The target is a bacterial CPCC family cysteine-rich protein.

Target sequence: MIQSSSVCCPCCGHRTLRERGAFEICPVCFWQDDGQDEHNAAESLGGPNEISLSEGRSNYKLFGASRRQDLTHVRLPRPDERVGDA

Starting minibinder sequence: MSREDLALLIFRKLLVGESASHKMVNEALDEFLKIPGLSNRERFELVDAVFEELVEEYAKISIFAAKKADGLRKEIKRRMKKIFKKLAQ

Structure prediction before any mutation:
């Protein structure tokens, strides 16, 4: 069965998830989406990623993964996953 | 059926599909907490033991499957800590 359109990972911003808040792992940045968003992004909730969404976003910008230990598992986004190409 | 086997049955449901909603996580935790004869410490130990087994099982499929299992272990423990903290008040 064909899946519905992808939604954006809150950490890296790429269109890599099927739905928000379903504990899916983003293949680009390795963030596990527990549903964190702008309302609680600065909070370290102790969930599956252990770090805050804000920290994961900063890490992605700095070295390309949500956490350093995940660097060997991440990949560059595919063209169909990228949002806002100029 | 042992407590370990029952806990495996309960938590494996979260890993069968590609997604595990917050509702599914809460339902699994509610079922787990109904298992009688366990102290709070024993419940944390059992969660760790069951998910260690699930992580090893799912690592044979992929690193993504193993990561999902390990992340759900952390989430279950986080929710249990909140429940037990409230009950102690």
């Amino acid at each position: 069965m064909i899946q519905s359109s992808s939604v954006c990972c809150p950490c890296c911003g790429h269109r890599t998830l099927r739905e928000r808040g379903a504990f899916e792992i983003c293949p680009v940045c390795f963030w596990q989406d527990d549903g964190q968003d702008e309302h609680n992004a600065a909070e370290s909730l102790g969930g599956p990623n252990e770090i805050s969404l804000s920290e994961g976003r900063s890490n992605y910008k700095l070295f390309g993964a949500s956490r350093r230990q995940d660097l060997t598992h991440v990949r560059l986004p595919r063209p169909d996953e990228r949002v806002g190409d100029a | 059926m042992s407590r370990e086997d029952l806990a495996l049955l309960i938590f494996r449901k979260l890993l069968v599909g590609e997604s595990a909603s917050h509702k599914m996580v809460n339902e699994a935790l509610d079922e787990f907490l109904k298992i009688p004869g366990l102290s709070n410490r024993e419940r944390f130990e059992l969660v760790d033991a069951v998910f260690e087994e699930l992580v090893e099982e799912y690592a044979k499929i992929s690193i993504f499957a193993a990561k999902k299992a390990d992340g759900l272990r952390k989430e279950i423990k986080r929710r249990m800590k909140k429940i037990f903290k409230k009950l102690a008040q």

Every structure and binding outcome described here is a computational prediction, not a measurement.

## Candidate 1: E18M

Problem: What does E18M, in a binder loop, do to the starting design?

Solution: It is predicted to diminish binding sharply. E18 forms a salt bridge with target R18, which uncharged methionine cannot do. That loss may be the cause, though the candidate has no reliable pose to inspect. The starting design stays.

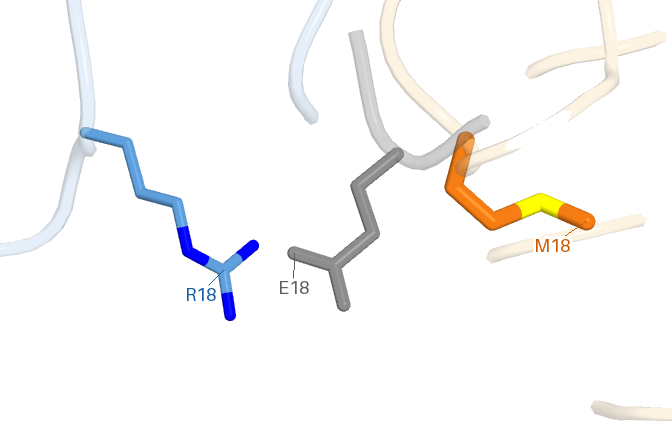
E18M overlaid on the earlier pose beside target R18, with the old side chain gray, the new one orange and target residues blue. The close-ups each come from a single predicted structure, whose polar contacts are dashed; the text goes by what most predictions agree on, which may be fewer bonds.

## Candidate 2: E75Q

Problem: How does E75Q, in the binder's fourth helix, fare?

Solution: This candidate is expected to be a much weaker binder and is dropped. E75 rests against target F23, near the similarly charged target D34. Removing its charge might seem helpful, yet no dependable pose emerges with glutamine. The contacts do not explain why.

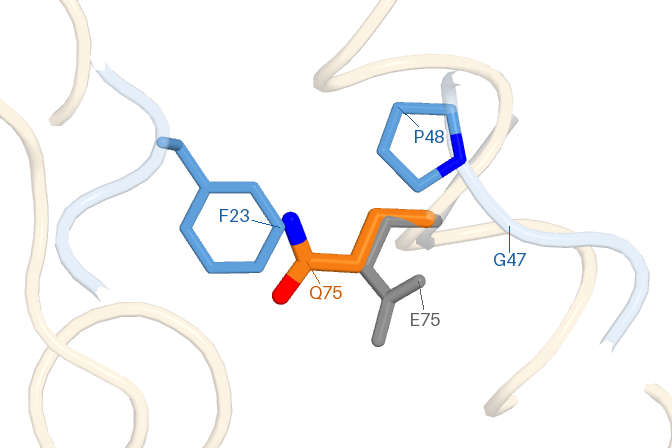
E75Q overlaid on the earlier pose, with target F23, G47 and P48.

## Candidate 3: H22I

Problem: What follows from H22I in the binder's second helix?

Solution: The replacement is predicted to be deleterious, so H22 stays. Histidine lies against target F23 and hydrogen-bonds to the backbone of target D34. Isoleucine keeps the packing but has no polar group for the bond, suggesting that hydrophobic contact alone falls short here.

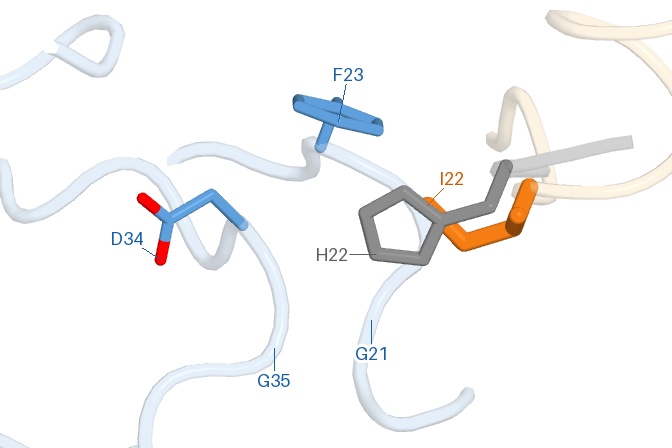
H22I with target G21, F23, D34 and G35.

## Candidate 4: R78Q

Problem: What is the effect of R78Q in the binder's fourth helix?

Solution: A large drop in binding is predicted, and R78 is retained. Arginine lies against target G46, where the lack of a side chain exposes the loop backbone. Shorter, neutral glutamine may cover it poorly, but the candidate's pose is too uncertain to tell.

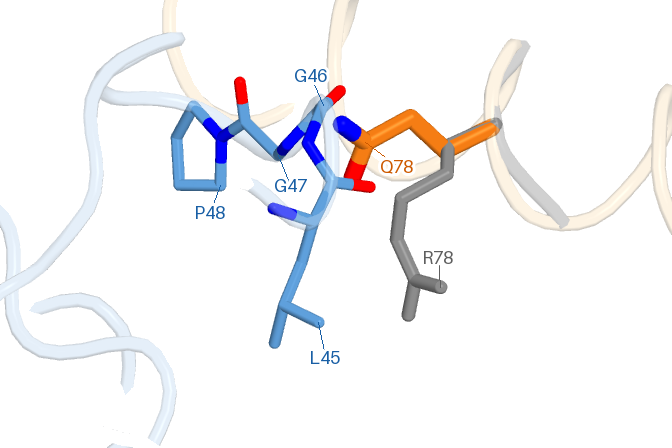
R78Q overlaid on the earlier pose, with target L45, G46, G47 and P48.

## Candidate 5: K68E

Problem: What happens with K68E, a charge reversal in the same helix?

Solution: It is predicted to be strongly deleterious and is set aside. K68 only grazes target F23, I25 and Q32, yet glutamate leaves the binder without a reliable pose. A negative charge may be unwelcome near this partly hydrophobic, partly acidic stretch of the target.

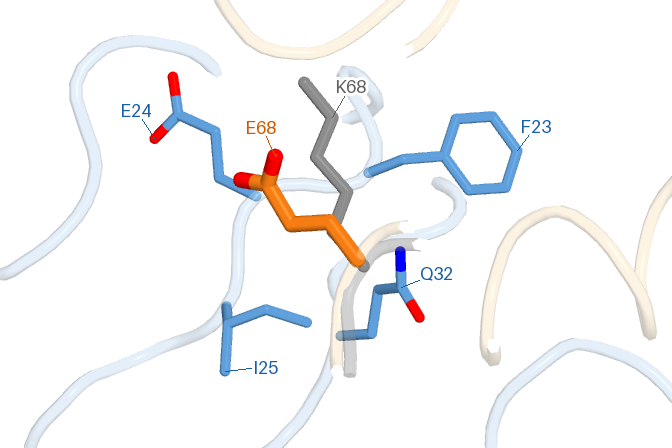
K68E overlaid on the earlier pose, with target F23, E24, I25 and Q32.

## Candidate 6: L72A

Problem: How does the binder respond to L72A, one turn further along?

Solution: The result is expected to be a far weaker binder, so L72 remains. Leucine presses against the ring of target F23. With alanine the docking is uncertain, plausibly because a methyl group leaves that hydrophobic surface uncovered.

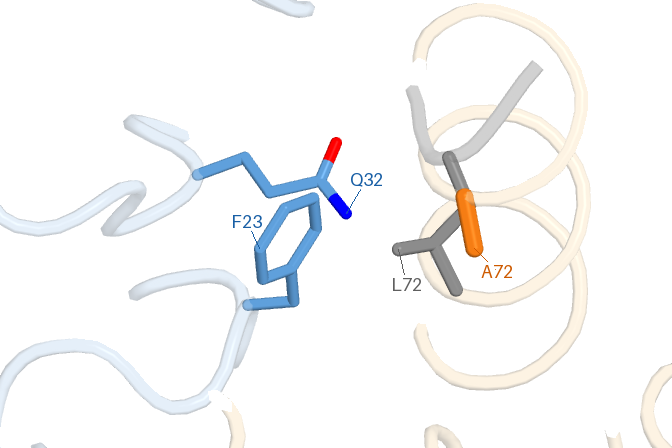
L72A with target F23 and Q32.

## Candidate 7: H22Q

Problem: What does H22Q do in the binder's second helix?

Solution: It is predicted to boost binding, making this the best design so far. Glutamine keeps histidine's contact with target F23 and its bond to the target D34 backbone, and adds a hydrogen bond to the target G21 backbone. Its amide can both donate and accept, which probably suits this site. Binder E75 also gains contact with target P48.

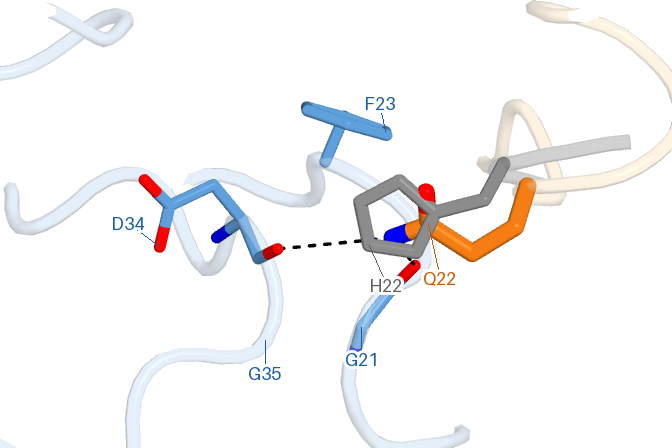
H22Q with target G21, F23, D34 and G35.

## Candidate 8: K74R

Problem: How does K74R, in the binder's fourth helix, compare with the best design so far?

Solution: It is predicted to be neutral, and K74 stays. Both residues touch target P48 and E50, form a salt bridge with E50 and sit near the positive target R67. Arginine also reaches target G47 and hydrogen-bonds to the P48 backbone, without evident gain. The shared charge may be what matters.

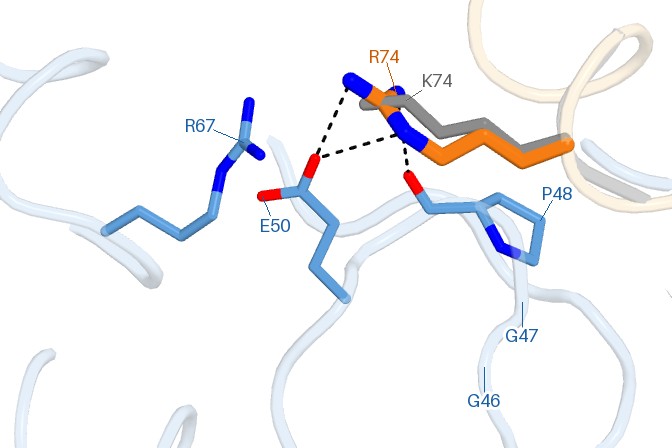
K74R with target G46, G47, P48, E50 and R67.

## Candidate 9: L6K

Problem: What comes of L6K in the binder's first helix?

Solution: This candidate is expected to be a stronger binder and becomes the best design so far, carrying H22Q and L6K. Neither leucine nor lysine makes lasting contact with the target, so the contacts offer no explanation. An indirect effect through fold or overall charge is possible.

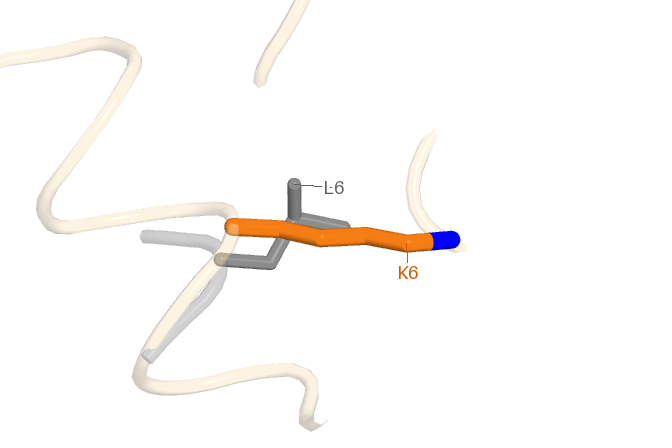
L6K, with no target residue close enough to draw.

## Candidate 10: Q22N

Problem: What happens when Q22N shortens this binder side chain by one carbon?

Solution: Predicted binding is greatly diminished, so Q22 stays. Glutamine bonds to the backbone of target G21 and D34 and touches target F23, whereas asparagine merely brushes G21. The same amide apparently needs the longer reach.

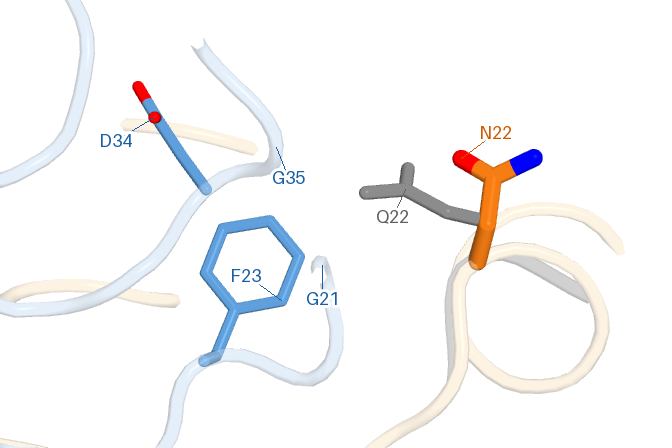
Q22N with target G21, F23, D34 and G35.

## Candidate 11: R41K

Problem: What does R41K change in the binder's third helix?

Solution: Binding is predicted to be essentially unchanged. The positive charge is preserved, and neither residue steadily touches the target. The replacement is not carried forward.

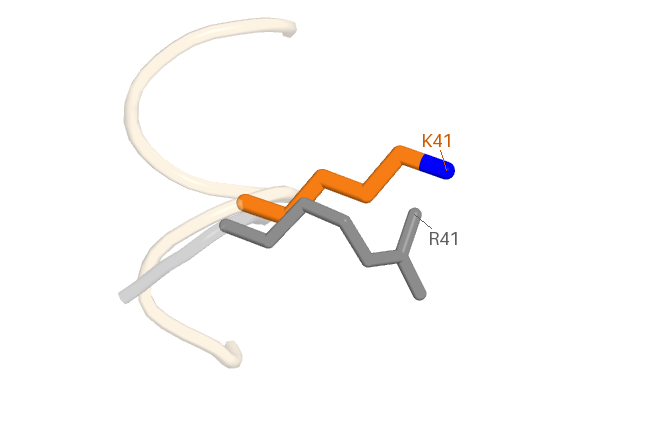
R41K, with no target residue within drawing range.

## Candidate 12: Q22K

Problem: How does the binder fare with Q22K?

Solution: It is expected to be a much weaker binder, and Q22 is kept. Lysine only skims target G21 and D34, losing glutamine's hydrogen bonds and its contact with target F23. Binder K74 also stops packing against target E50 and moves away from target R67. Length and polarity seem insufficient without suitable bonding geometry.

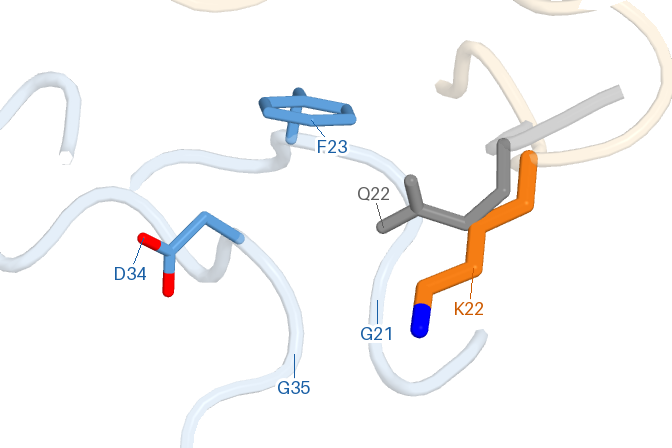
Q22K with target G21, F23, D34 and G35.

## Candidate 13: K68F

Problem: What is the result of K68F in the binder's fourth helix?

Solution: The replacement is predicted to be beneficial and joins H22Q and L6K in the best design so far. By this stage, K68 makes a backbone hydrogen bond with target Q32. Phenylalanine gives that up and settles against target F23, while binder S19 trades its hydrogen bond to target E24 for contact with target A22. Aromatic packing probably suits this spot better than either charge.

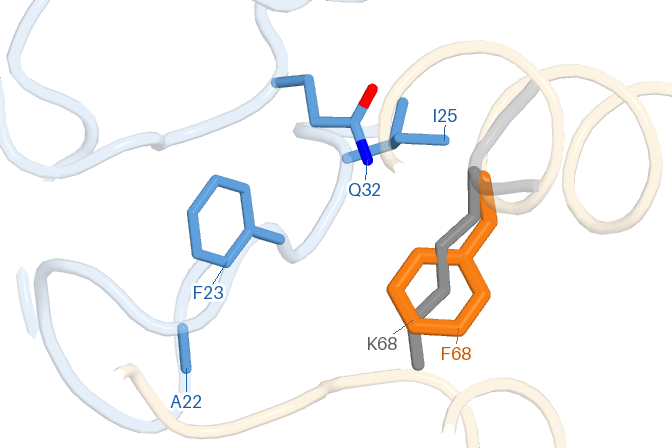
K68F with target A22, F23, I25 and Q32.

## Candidate 14: E4R

Problem: What does E4R do near the binder's N-terminus?

Solution: It is predicted to be neutral and is not adopted. Neither side chain in this first-helix position engages the target consistently, which may be why reversing the charge matters little.

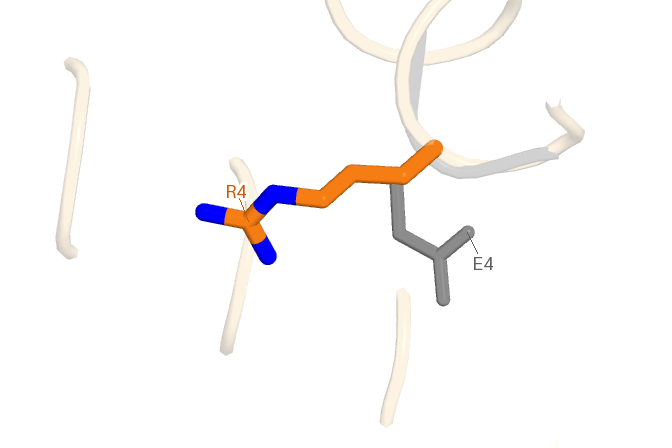
E4R, with no target residue near enough to show.

## Candidate 15: A49E

Problem: How does A49E, in the binder's third helix, affect the design?

Solution: The candidate is expected to bind about equally well, so A49 stays. Like alanine, the larger, acidic glutamate finds no steady partner on the target.

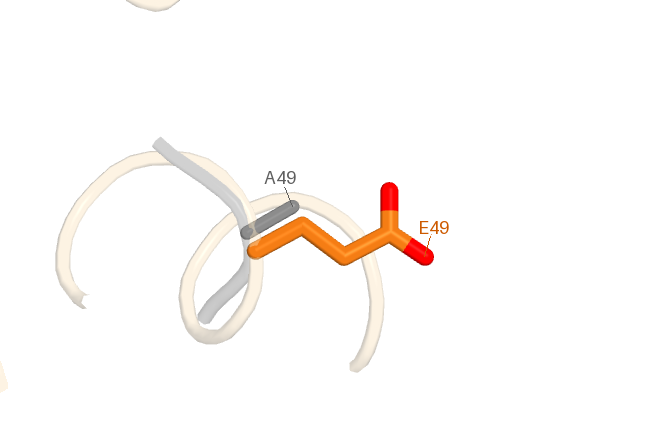
A49E, with no target residue close enough to draw.

## Candidate 16: F64P

Problem: What follows from F64P in the binder's fourth helix?

Solution: The predicted effect is neutral, and F64 is retained. Phenylalanine covers target I25, P27 and F30, while proline keeps only F30. Other contacts may compensate: binder I63 reaches target F30, and binder F68 gains a backbone hydrogen bond with target Q32. Binder K67 forms a salt bridge with target D70 but loses its hydrogen bond to the target P48 backbone.

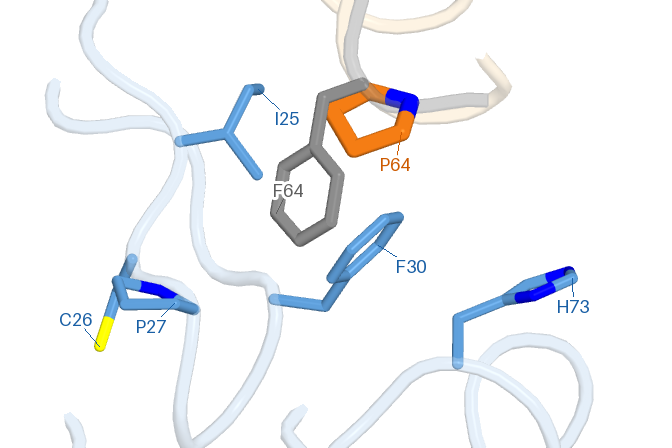
F64P with target I25, C26, P27, F30 and H73.

## Candidate 17: V16K

Problem: What is the effect of V16K in a binder loop?

Solution: No appreciable change in binding is predicted, and V16 stays. Neither valine nor lysine holds a contact with the target, so the added charge appears to matter little.

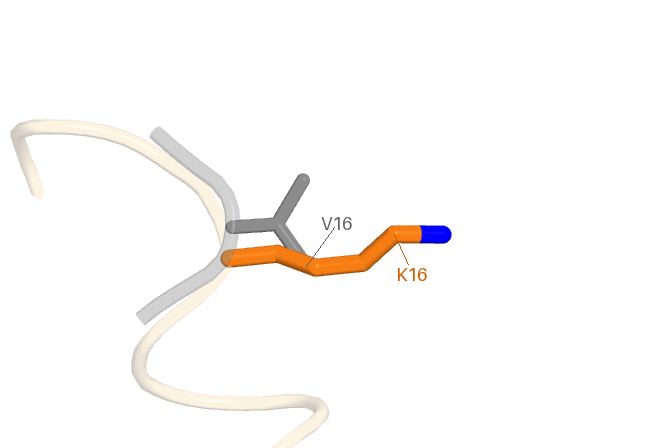
V16K, with no target residue within drawing range.

## The final design

The best design overall is candidate 13, which carries L6K, H22Q and K68F. It is expected to be a much stronger binder than the starting design, and its interface is modelled with confidence.

Final sequence: MSREDKALLIFRKLLVGESASQKMVNEALDEFLKIPGLSNRERFELVDAVFEELVEEYAKISIFAAKFADGLRKEIKRRMKKIFKKLAQ

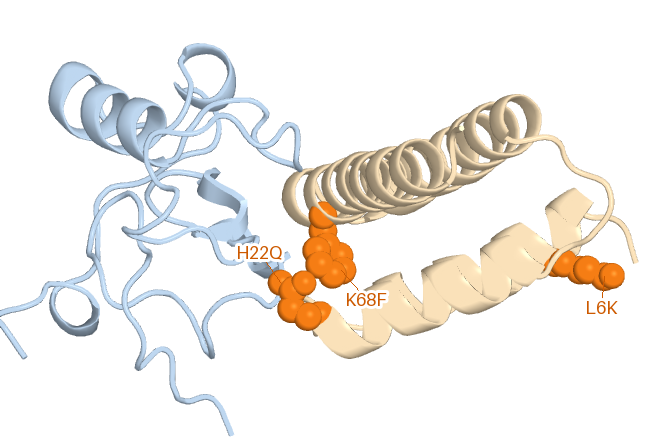
The final complex, with the target pale blue, the binder pale orange and the side chains that differ from the start as orange spheres.

## What the predictions favor

The predictions favor surrounding target F23, which binder Q22, V25, F68, L72 and E75 all touch. Binder position 68 does best with phenylalanine, and position 72 appears to need hydrophobic bulk. At position 22, glutamine is preferred, probably because it reaches the backbone of both target G21 and D34. Histidine does less well, and isoleucine, asparagine and lysine are best avoided.

Along the target's loops, the models favor keeping binder R78 against G46 and binder E75 against P48, and they accept lysine or arginine at binder position 74, opposite E50. Binder A20 pairs backbone to backbone with target A22. Binder F64 and K67 cover target I25 and F30, though position 64 also tolerates proline.

The other replacements to avoid are E18M, K68E, L72A, E75Q and R78Q, each predicted to diminish binding greatly in the starting design, although E18's salt bridge is not among the final contacts. Away from the interface, most tested replacements are predicted to be neutral, while lysine at binder position 6 is favored for reasons the contacts do not reveal.